Student: A helical leucine, ringed by antibody side chains, stands out at this site on single-stranded DNA-binding protein from Enterobacterales.

The target is: MKTITGRITKTPKRIKTQTGKVMAVVTIQVETDKRTPYPLCVVGFDLLALELMLCQFGQRVSVTGSTGFHGGYQIKAAAIQHLV

The starting antibody Fv is: VH: DVQLQESGPSLVKPSQTLSLTCSVTGDSITGNFRSWIRKFPGNRLEYMGYVMTSEDAYYNPSLKSRISITRDTSKNQYYLDLNSVTTEDTATYYCANAGFRYWGQGTLVTVSA VL: DIVLTQSPATLSVTPGNSVSLSCRASQSIETSLHWYQQKSHESPRLLIKYTSFRASGIPSRFRGRGRGTRFRLSINSVETEDFGMYFCQQTQSLPFTFGGGTKLEIK

The predicted pose of the binder on its target:
Amino acid sequence: MKTITGRITKTPKRIKTQTGKVMAVVTIQVETDKRTPYPLCVVGFDLLALELMLCQFGQRVSVTGSTGFHGGYQIKAAAIQHLV
Amino acid sequence: DVQLQESGPSLVKPSQTLSLTCSVTGDSITGNFRSWIRKFPGNRLEYMGYVMTSEDAYYNPSLKSRISITRDTSKNQYYLDLNSVTTEDTATYYCANAGFRYWGQGTLVTVSA
Amino acid sequence: DIVLTQSPATLSVTPGNSVSLSCRASQSIETSLHWYQQKSHESPRLLIKYTSFRASGIPSRFRGRGRGTRFRLSINSVETEDFGMYFCQQTQSLPFTFGGGTKLEIK
Repeated sequence: MKTITGRITKTPKRIKTQTGKVMAVVTIQVETDKRTPYPLCVVGFDLLALELMLCQFGQRVSVTGSTGFHGGYQIKAAAIQHLV
Repeated sequence: DVQLQESGPSLVKPSQTLSLTCSVTGDSITGNFRSWIRKFPGNRLEYMGYVMTSEDAYYNPSLKSRISITRDTSKNQYYLDLNSVTTEDTATYYCANAGFRYWGQGTLVTVSA
Repeated sequence: DIVLTQSPATLSVTPGNSVSLSCRASQSIETSLHWYQQKSHESPRLLIKYTSFRASGIPSRFRGRGRGTRFRLSINSVETEDFGMYFCQQTQSLPFTFGGGTKLEIK
């Protein structure tokens, strides 16, 4: 589990799954201290998908999740918090 | 401030349709998942389902297609319809937002002949 | 459906003492567990989301932990306002499900 902070750069999209699960994705630009900021896809299921659908462009968020999902360019969210 | 309030009849006869309204103030229902939850006598809670759009709703399979959740964005309201009720549908009904941070006060609906 | 089993059913405590409430899931829900307090004639009040994050305005004496199938809610130095029902909820899979509750009462 890792916690990552970033700003929403692509608003949420609901994704149709073959199993019918509620799934959503957003893209954040990850905030780093001394590195170039980079994009990260945040994936959520069920309640997390519902919460991701509330995200707005430019909003600062803290995402906790697992980063090994689908080749390492995504984080499967386990929690999200909206920051100021 | 965000507030939710349930309204509707407190007494419904068996076989009728239970119809409730959730009125939302302080927040727009557009683009949000909106839920109904009920609490039976004996403290058992059941998640009934949600609505987001007319084409994006979820219903608990335990309700066997008796349930419909709809919304009216112009009134900032969403609705629960539960068909063919029995005494087993007697419960306190709550509406809640997607994050379950805000709940209505709850309305007790009794199903009795 | 994912079944949540709460224990004990009733927990008697003298104010000022600390308690711990248990919630067990029938399968792994990772950290997708919320905790609620419900007092008589009130709606549920969200205490903890995602196992360990306090909801806005919740006192720091409420703390959650767990992972997988076993979860606990701790209340340090119970206050008289804390008496009532406590429910856990899994939020990993639809339909979301709730535990049967733990009643916290004065000893």

How do they meet?

Tutor: Every structure and binding effect here comes from computation, not measurement. Numbering is sequential along each chain; HC and LC mark the binder's heavy and light chains, and unmarked residues are the target's. Your leucine is Leu47, which forms a hydrophobic patch with Leu48, Leu50, Met53 and Leu54. At its rim, HC Asp56 forms a salt bridge with Arg14, and LC Glu30 with Lys76.

Student: The first trial is HC G99L, at a CDR-H3 glycine that grazes Glu51. What happens?

Tutor: It scores below the starting design, which remains the baseline. No reliable pose emerges, so contacts cannot explain why.

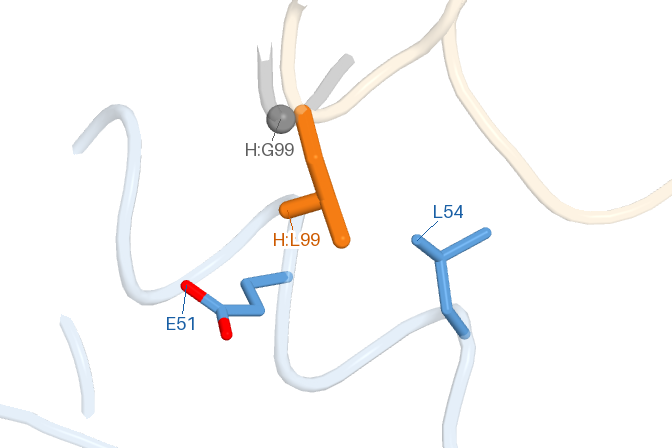
HC G99L is shown near Glu51 and Leu54, with the old residue gray, the new one orange and target residues blue. Each close-up shows one of several predicted models, with close polar atoms joined by dashes; some don't hold up in repeat predictions, and the text doesn't count them.

Student: What about HC N32L and HC F33Y in CDR-H1, with LC T91W in CDR-L3? The old residues rest against Leu54, Leu50 and Leu47, respectively.

Tutor: The combination is predicted to be severely damaging and is dropped. Its placement is uncertain. Tryptophan might crowd Leu47, but no single substitution can be blamed.

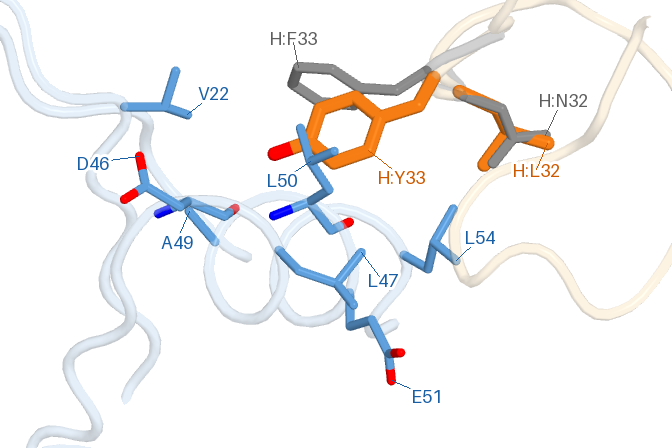
HC F33Y and HC N32L are overlaid on the earlier pose beside Leu47, Leu50 and Leu54.

Student: Next come LC Y50I and LC T91I. The CDR-L2 tyrosine contacts Leu48, Ala78 and Ala79 and hydrogen-bonds to Glu51, while the threonine meets Leu47.

Tutor: This variant is far less likely to bind, by the model, so the baseline stands. There is no dependable structure. Both positions lose a hydroxyl and gain a branched hydrocarbon, which may fit poorly here.

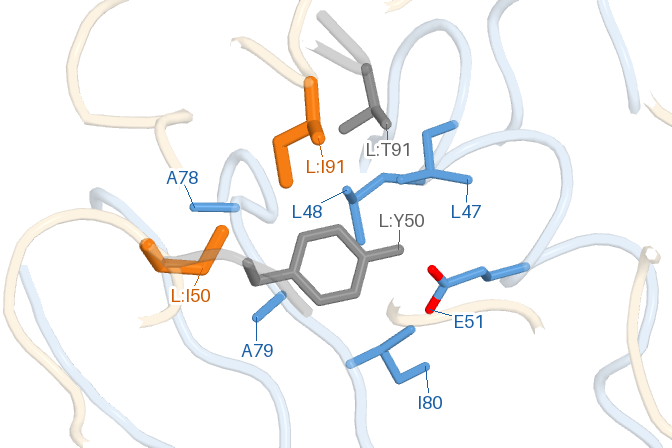
LC Y50I and LC T91I appear with Leu47, Leu48, Glu51 and Ala79.

Student: And LC Y50K alone, replacing that same tyrosine beside Leu48 and Glu51?

Tutor: It is computed to be favorable and becomes the baseline. The pose shifts, and the lysine forms a salt bridge with Asp46. LC Glu30 also pairs with Lys21, HC Tyr50 hydrogen-bonds to Arg14, and HC Met52 reaches Leu54. These gains plausibly outweigh the lost tyrosine contacts and the separation of LC Phe53 from Ala79 and LC Phe96 from Asp46.

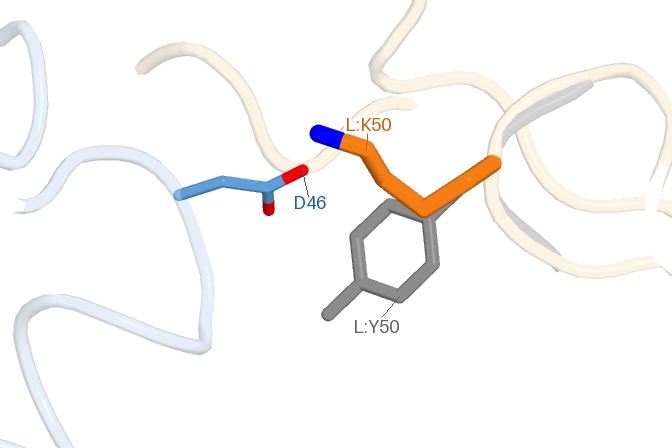
LC Y50K is shown beside Asp46, with the old binder overlaid on the new pose.

Student: How about HC F33L, LC T91I and LC F96V? HC Phe33 lies against Leu50, both CDR-L3 residues contact Leu47, and LC Thr91 now hydrogen-bonds to Asp46.

Tutor: That design is predicted to bind much more weakly and is discarded. Without a trustworthy pose, I can only infer that removing the rings and the hydroxyl costs both leucine coverage and a hydrogen bond.

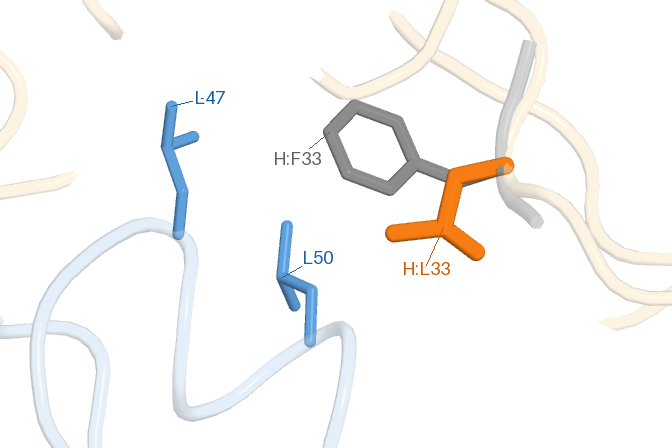
HC F33L is overlaid on the earlier pose near Leu47 and Leu50.

Student: The next trial combines HC A98V, LC K50Y and LC A55L. Neither alanine, in CDR-H3 or CDR-L2, touches the target consistently, and the lysine pairs with Asp46.

Tutor: Together they are predicted to be advantageous, and all carry forward. The pose shifts again. HC Val98 meets Leu50, while the restored LC Tyr50 covers Leu47, Leu48 and Ala79 and hydrogen-bonds to Glu51. LC Leu55 makes no lasting contact. HC Phe33 takes over Met53 and Leu54 from HC Met52, LC His34 meets Leu47, and LC Glu30 loses Lys21. Fuller hydrophobic coverage may explain the gain, but this does not show that tyrosine alone beats lysine.

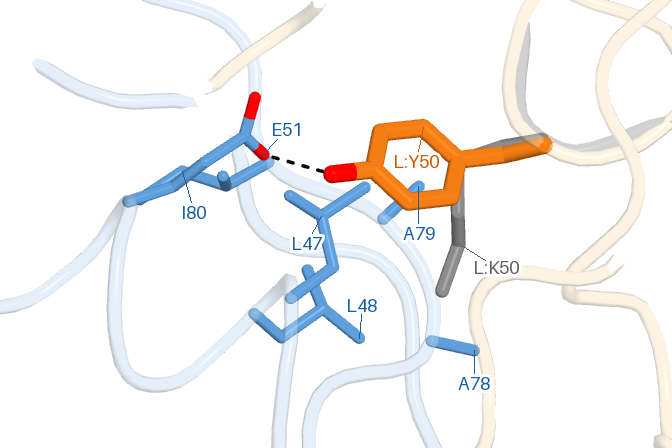
LC K50Y appears with Leu47, Leu48, Glu51 and Ala79, with the old binder overlaid on the new pose.

Student: What of HC F33Y with LC Q92N? The phenylalanine spans Leu50, Met53 and Leu54, and the CDR-L3 glutamine only brushes Lys21, Phe45 and Asp46.

Tutor: The pair scores above the baseline and replaces it. HC Tyr33 keeps the ring's contacts and hydrogen-bonds to Arg14, while LC Asn92 makes a backbone hydrogen bond with Lys21. Either bond could help offset the losses: LC Tyr50 leaves Leu47, and LC Leu94 loses a backbone hydrogen bond with Asp46.

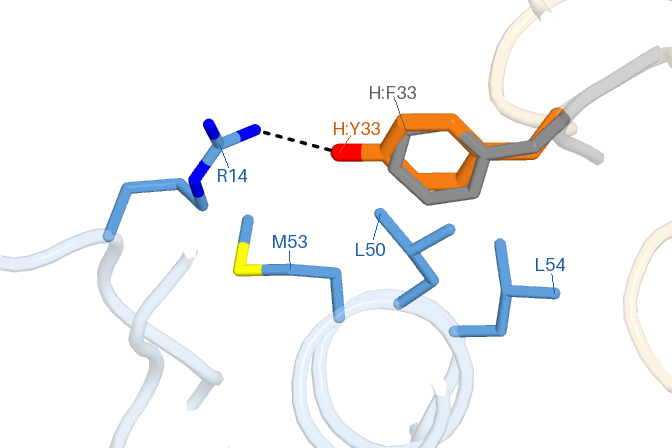
HC F33Y is shown among Arg14, Leu50, Met53 and Leu54.

Student: Now HC N32D comes with HC G99L. The asparagine skims Leu54, and the glycine skims Leu47 and Glu51.

Tutor: This design is predicted to bind more tightly and becomes the baseline. HC Asp32 still hardly reaches Leu54, but HC Leu99 settles against Leu47, Glu51 and Leu54. HC Phe100 loses its packing with Leu47, and HC Tyr33 its bond to Arg14. The leucine may fill a gap along the helix. Since it is computed to be unfavorable alone in the starting design, any benefit presumably depends on the intervening changes or on HC Asp32.

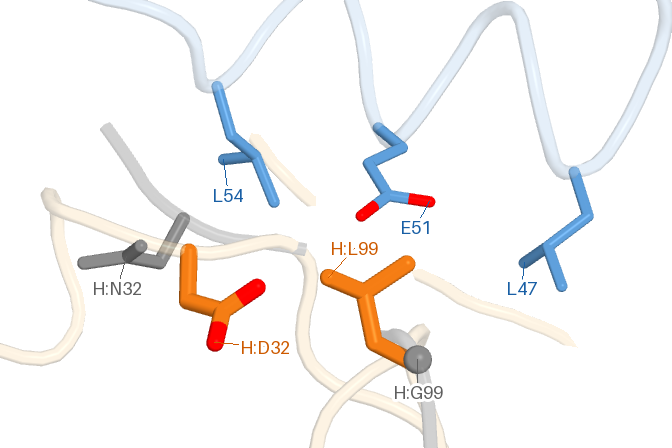
HC G99L and HC N32D appear beside Leu47, Glu51 and Leu54.

Student: What happens with HC G31N, HC F100G and LC T91V? The CDR-H1 glycine grazes Leu54, the CDR-H3 phenylalanine grazes Leu47, and the threonine sits against Leu47.

Tutor: They are predicted to be tolerated, with no clear gain, so the baseline stays. LC Val91 keeps the Leu47 contact, probably because valine resembles threonine in shape. HC Asn31 remains marginal, and HC Gly100 has no stable contact. HC Leu99 loses its packing, perhaps balanced by HC Val98 meeting Leu47 and LC Tyr50 pressing against Glu51.

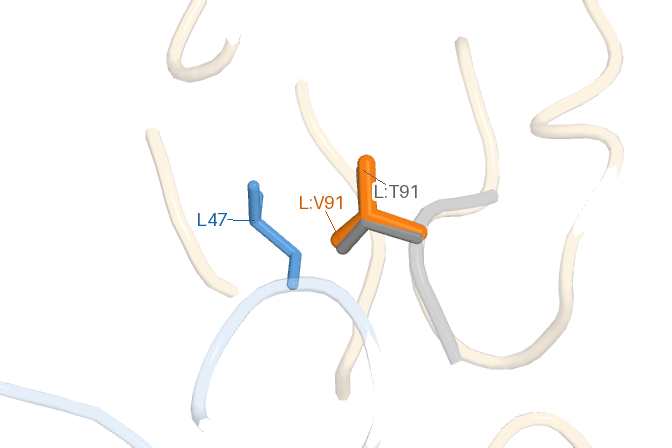
LC T91V is shown next to Leu47.

Student: And LC L55V, where the leucine has no persistent target contact?

Tutor: It scores about level with the baseline and is not kept. Valine also stays off the target, which may be why it matters little. The HC Tyr33 bond to Arg14 and HC Phe100 packing with Leu47 return without evident benefit.

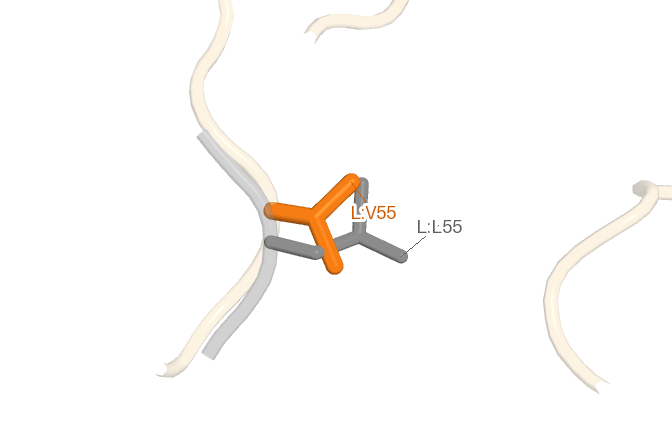
LC L55V is shown with no target residue near enough to draw.

Student: Next are HC Y50L and LC T31E. This CDR-H2 tyrosine leans on Leu50, and the CDR-L1 threonine just reaches Ala78.

Tutor: They are computed to be strongly unfavorable and are dropped. HC Leu50 scarcely meets the target's Leu50, and LC Glu31 finds no steady partner. HC Leu99 also loses Leu54, LC His34 loses Leu47, and LC Phe96 loses Asp46. The ring may brace the wider interface, though the added charge could also be responsible.

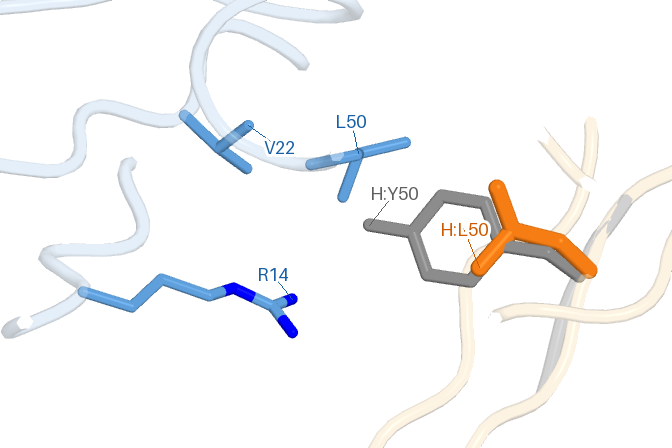
HC Y50L appears with the target's Arg14, Val22 and Leu50.

Student: What does LC T91F do alone, replacing the threonine against Leu47?

Tutor: The variant is less likely to bind, by the model, and the baseline holds. The ring reaches both Leu47 and Leu48, and LC Tyr50 hydrogen-bonds to the Ile80 backbone, but LC Phe96 loses Asp46. The extra bulk may disturb its neighbors more than the new contacts repay.

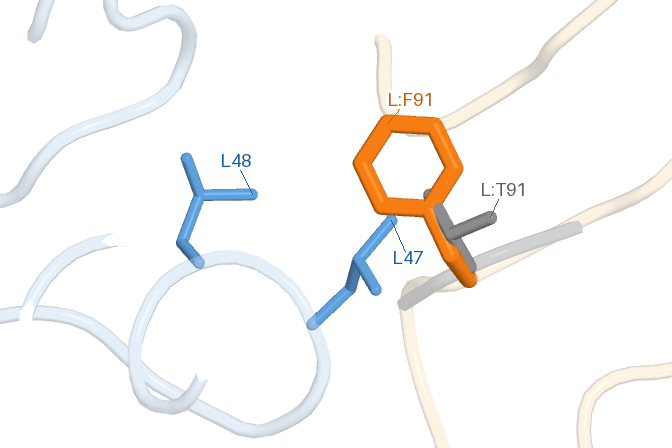
LC T91F is shown beside Leu47 and Leu48.

Student: How do HC D32S and LC N92P fare? The aspartate lightly touches Leu54, and the asparagine has its backbone bond with Lys21.

Tutor: They score far below the baseline and are set aside, with no convincing pose. Proline restricts the backbone and lacks an amide hydrogen, so it may distort CDR-L3, but its effect is not isolated.

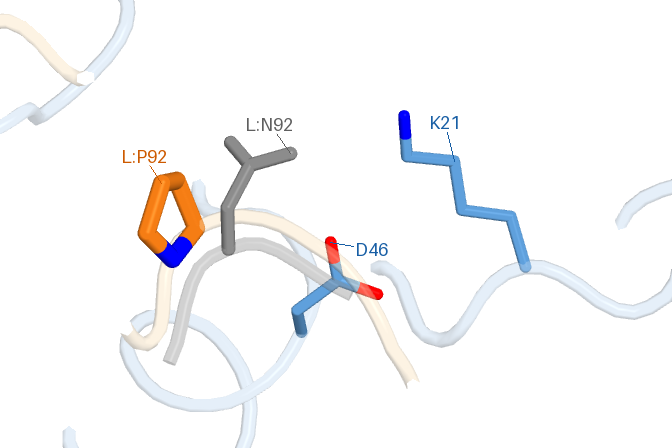
LC N92P appears near Lys21 and Asp46.

Student: And LC F53L? That CDR-L2 phenylalanine lies across Ala79 and Gln81 on a strand.

Tutor: It is predicted to be tolerated, leaving the baseline unchanged. Leucine only brushes those residues, suggesting that this packing contributes little.

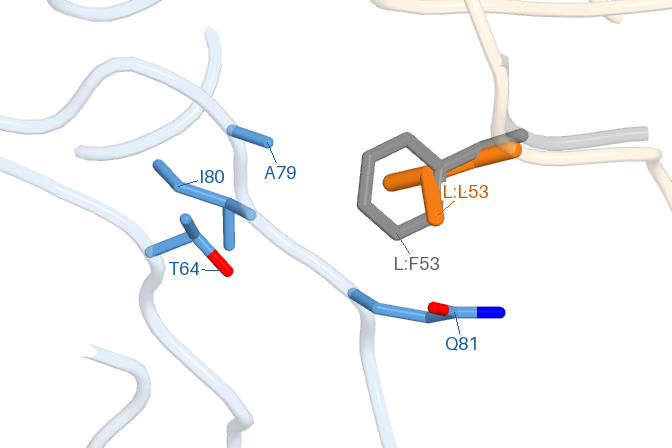
LC F53L is shown with Thr64, Ala79, Ile80 and Gln81.

Student: What about HC Y33E, HC Y50T and LC T91V? Both tyrosines contact Leu50, HC Tyr33 also covers Met53 and Leu54, and the threonine meets Leu47.

Tutor: The set is predicted to be highly damaging and is rejected. The model cannot place it reliably. Since LC T91V appears in an earlier tolerated combination, the likelier cause is trading the rings for smaller polar groups over a hydrophobic surface.

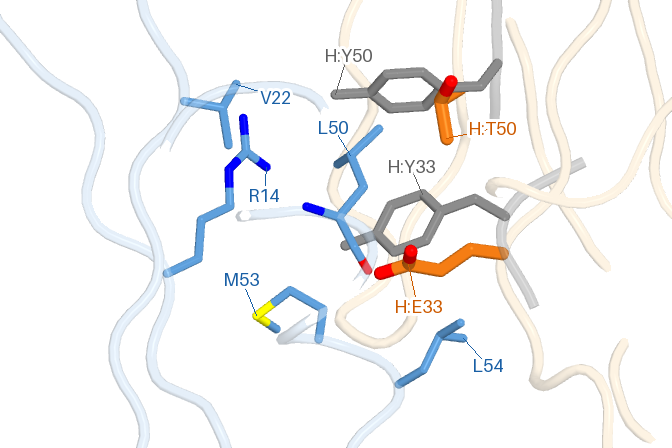
HC Y33E and HC Y50T appear with Arg14, Val22, Leu50, Met53 and Leu54.

Student: Which design is best overall?

Tutor: The one carrying HC N32D, F33Y, A98V and G99L, with LC A55L and Q92N. It scores far above the start, and its interface is modelled with confidence.

Its sequence is: VH: DVQLQESGPSLVKPSQTLSLTCSVTGDSITGDYRSWIRKFPGNRLEYMGYVMTSEDAYYNPSLKSRISITRDTSKNQYYLDLNSVTTEDTATYYCANVLFRYWGQGTLVTVSA VL: DIVLTQSPATLSVTPGNSVSLSCRASQSIETSLHWYQQKSHESPRLLIKYTSFRLSGIPSRFRGRGRGTRFRLSINSVETEDFGMYFCQQTNSLPFTFGGGTKLEIK

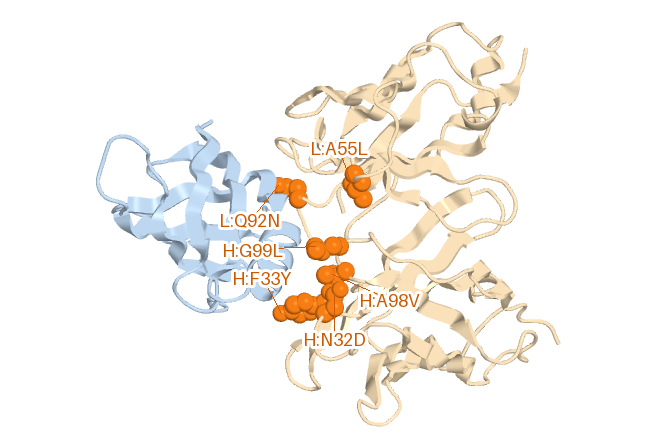
The final complex shows the target in pale blue, the binder in pale orange and side chains differing from the start as orange spheres.

Student: So what does this target want from a binder?

Tutor: The predictions favor a fitted hydrophobic cover for the helix. That means aromatic rings at HC 33 and HC 50 over Leu50, aliphatic side chains at HC 98 and, in a suitable context, HC 99, and a small residue at LC 91 joining LC His34 and LC Phe96 around Leu47. At LC 50, they favor a side chain with a polar tip: tyrosine reaching Glu51 or, in another pose, lysine reaching Asp46. Around the rim, the best model pairs HC Asp56 with Arg14 and LC Glu30 with Lys76, while LC Asn92 and LC Ser93 hydrogen-bond to Lys21.

LC 53 and LC 55 appear to allow modest hydrophobic swaps. The predictions disfavor a bulky ring at LC 91 and, judging only from combined substitutions, proline at LC 92 or removal of the aromatic rings over Leu50.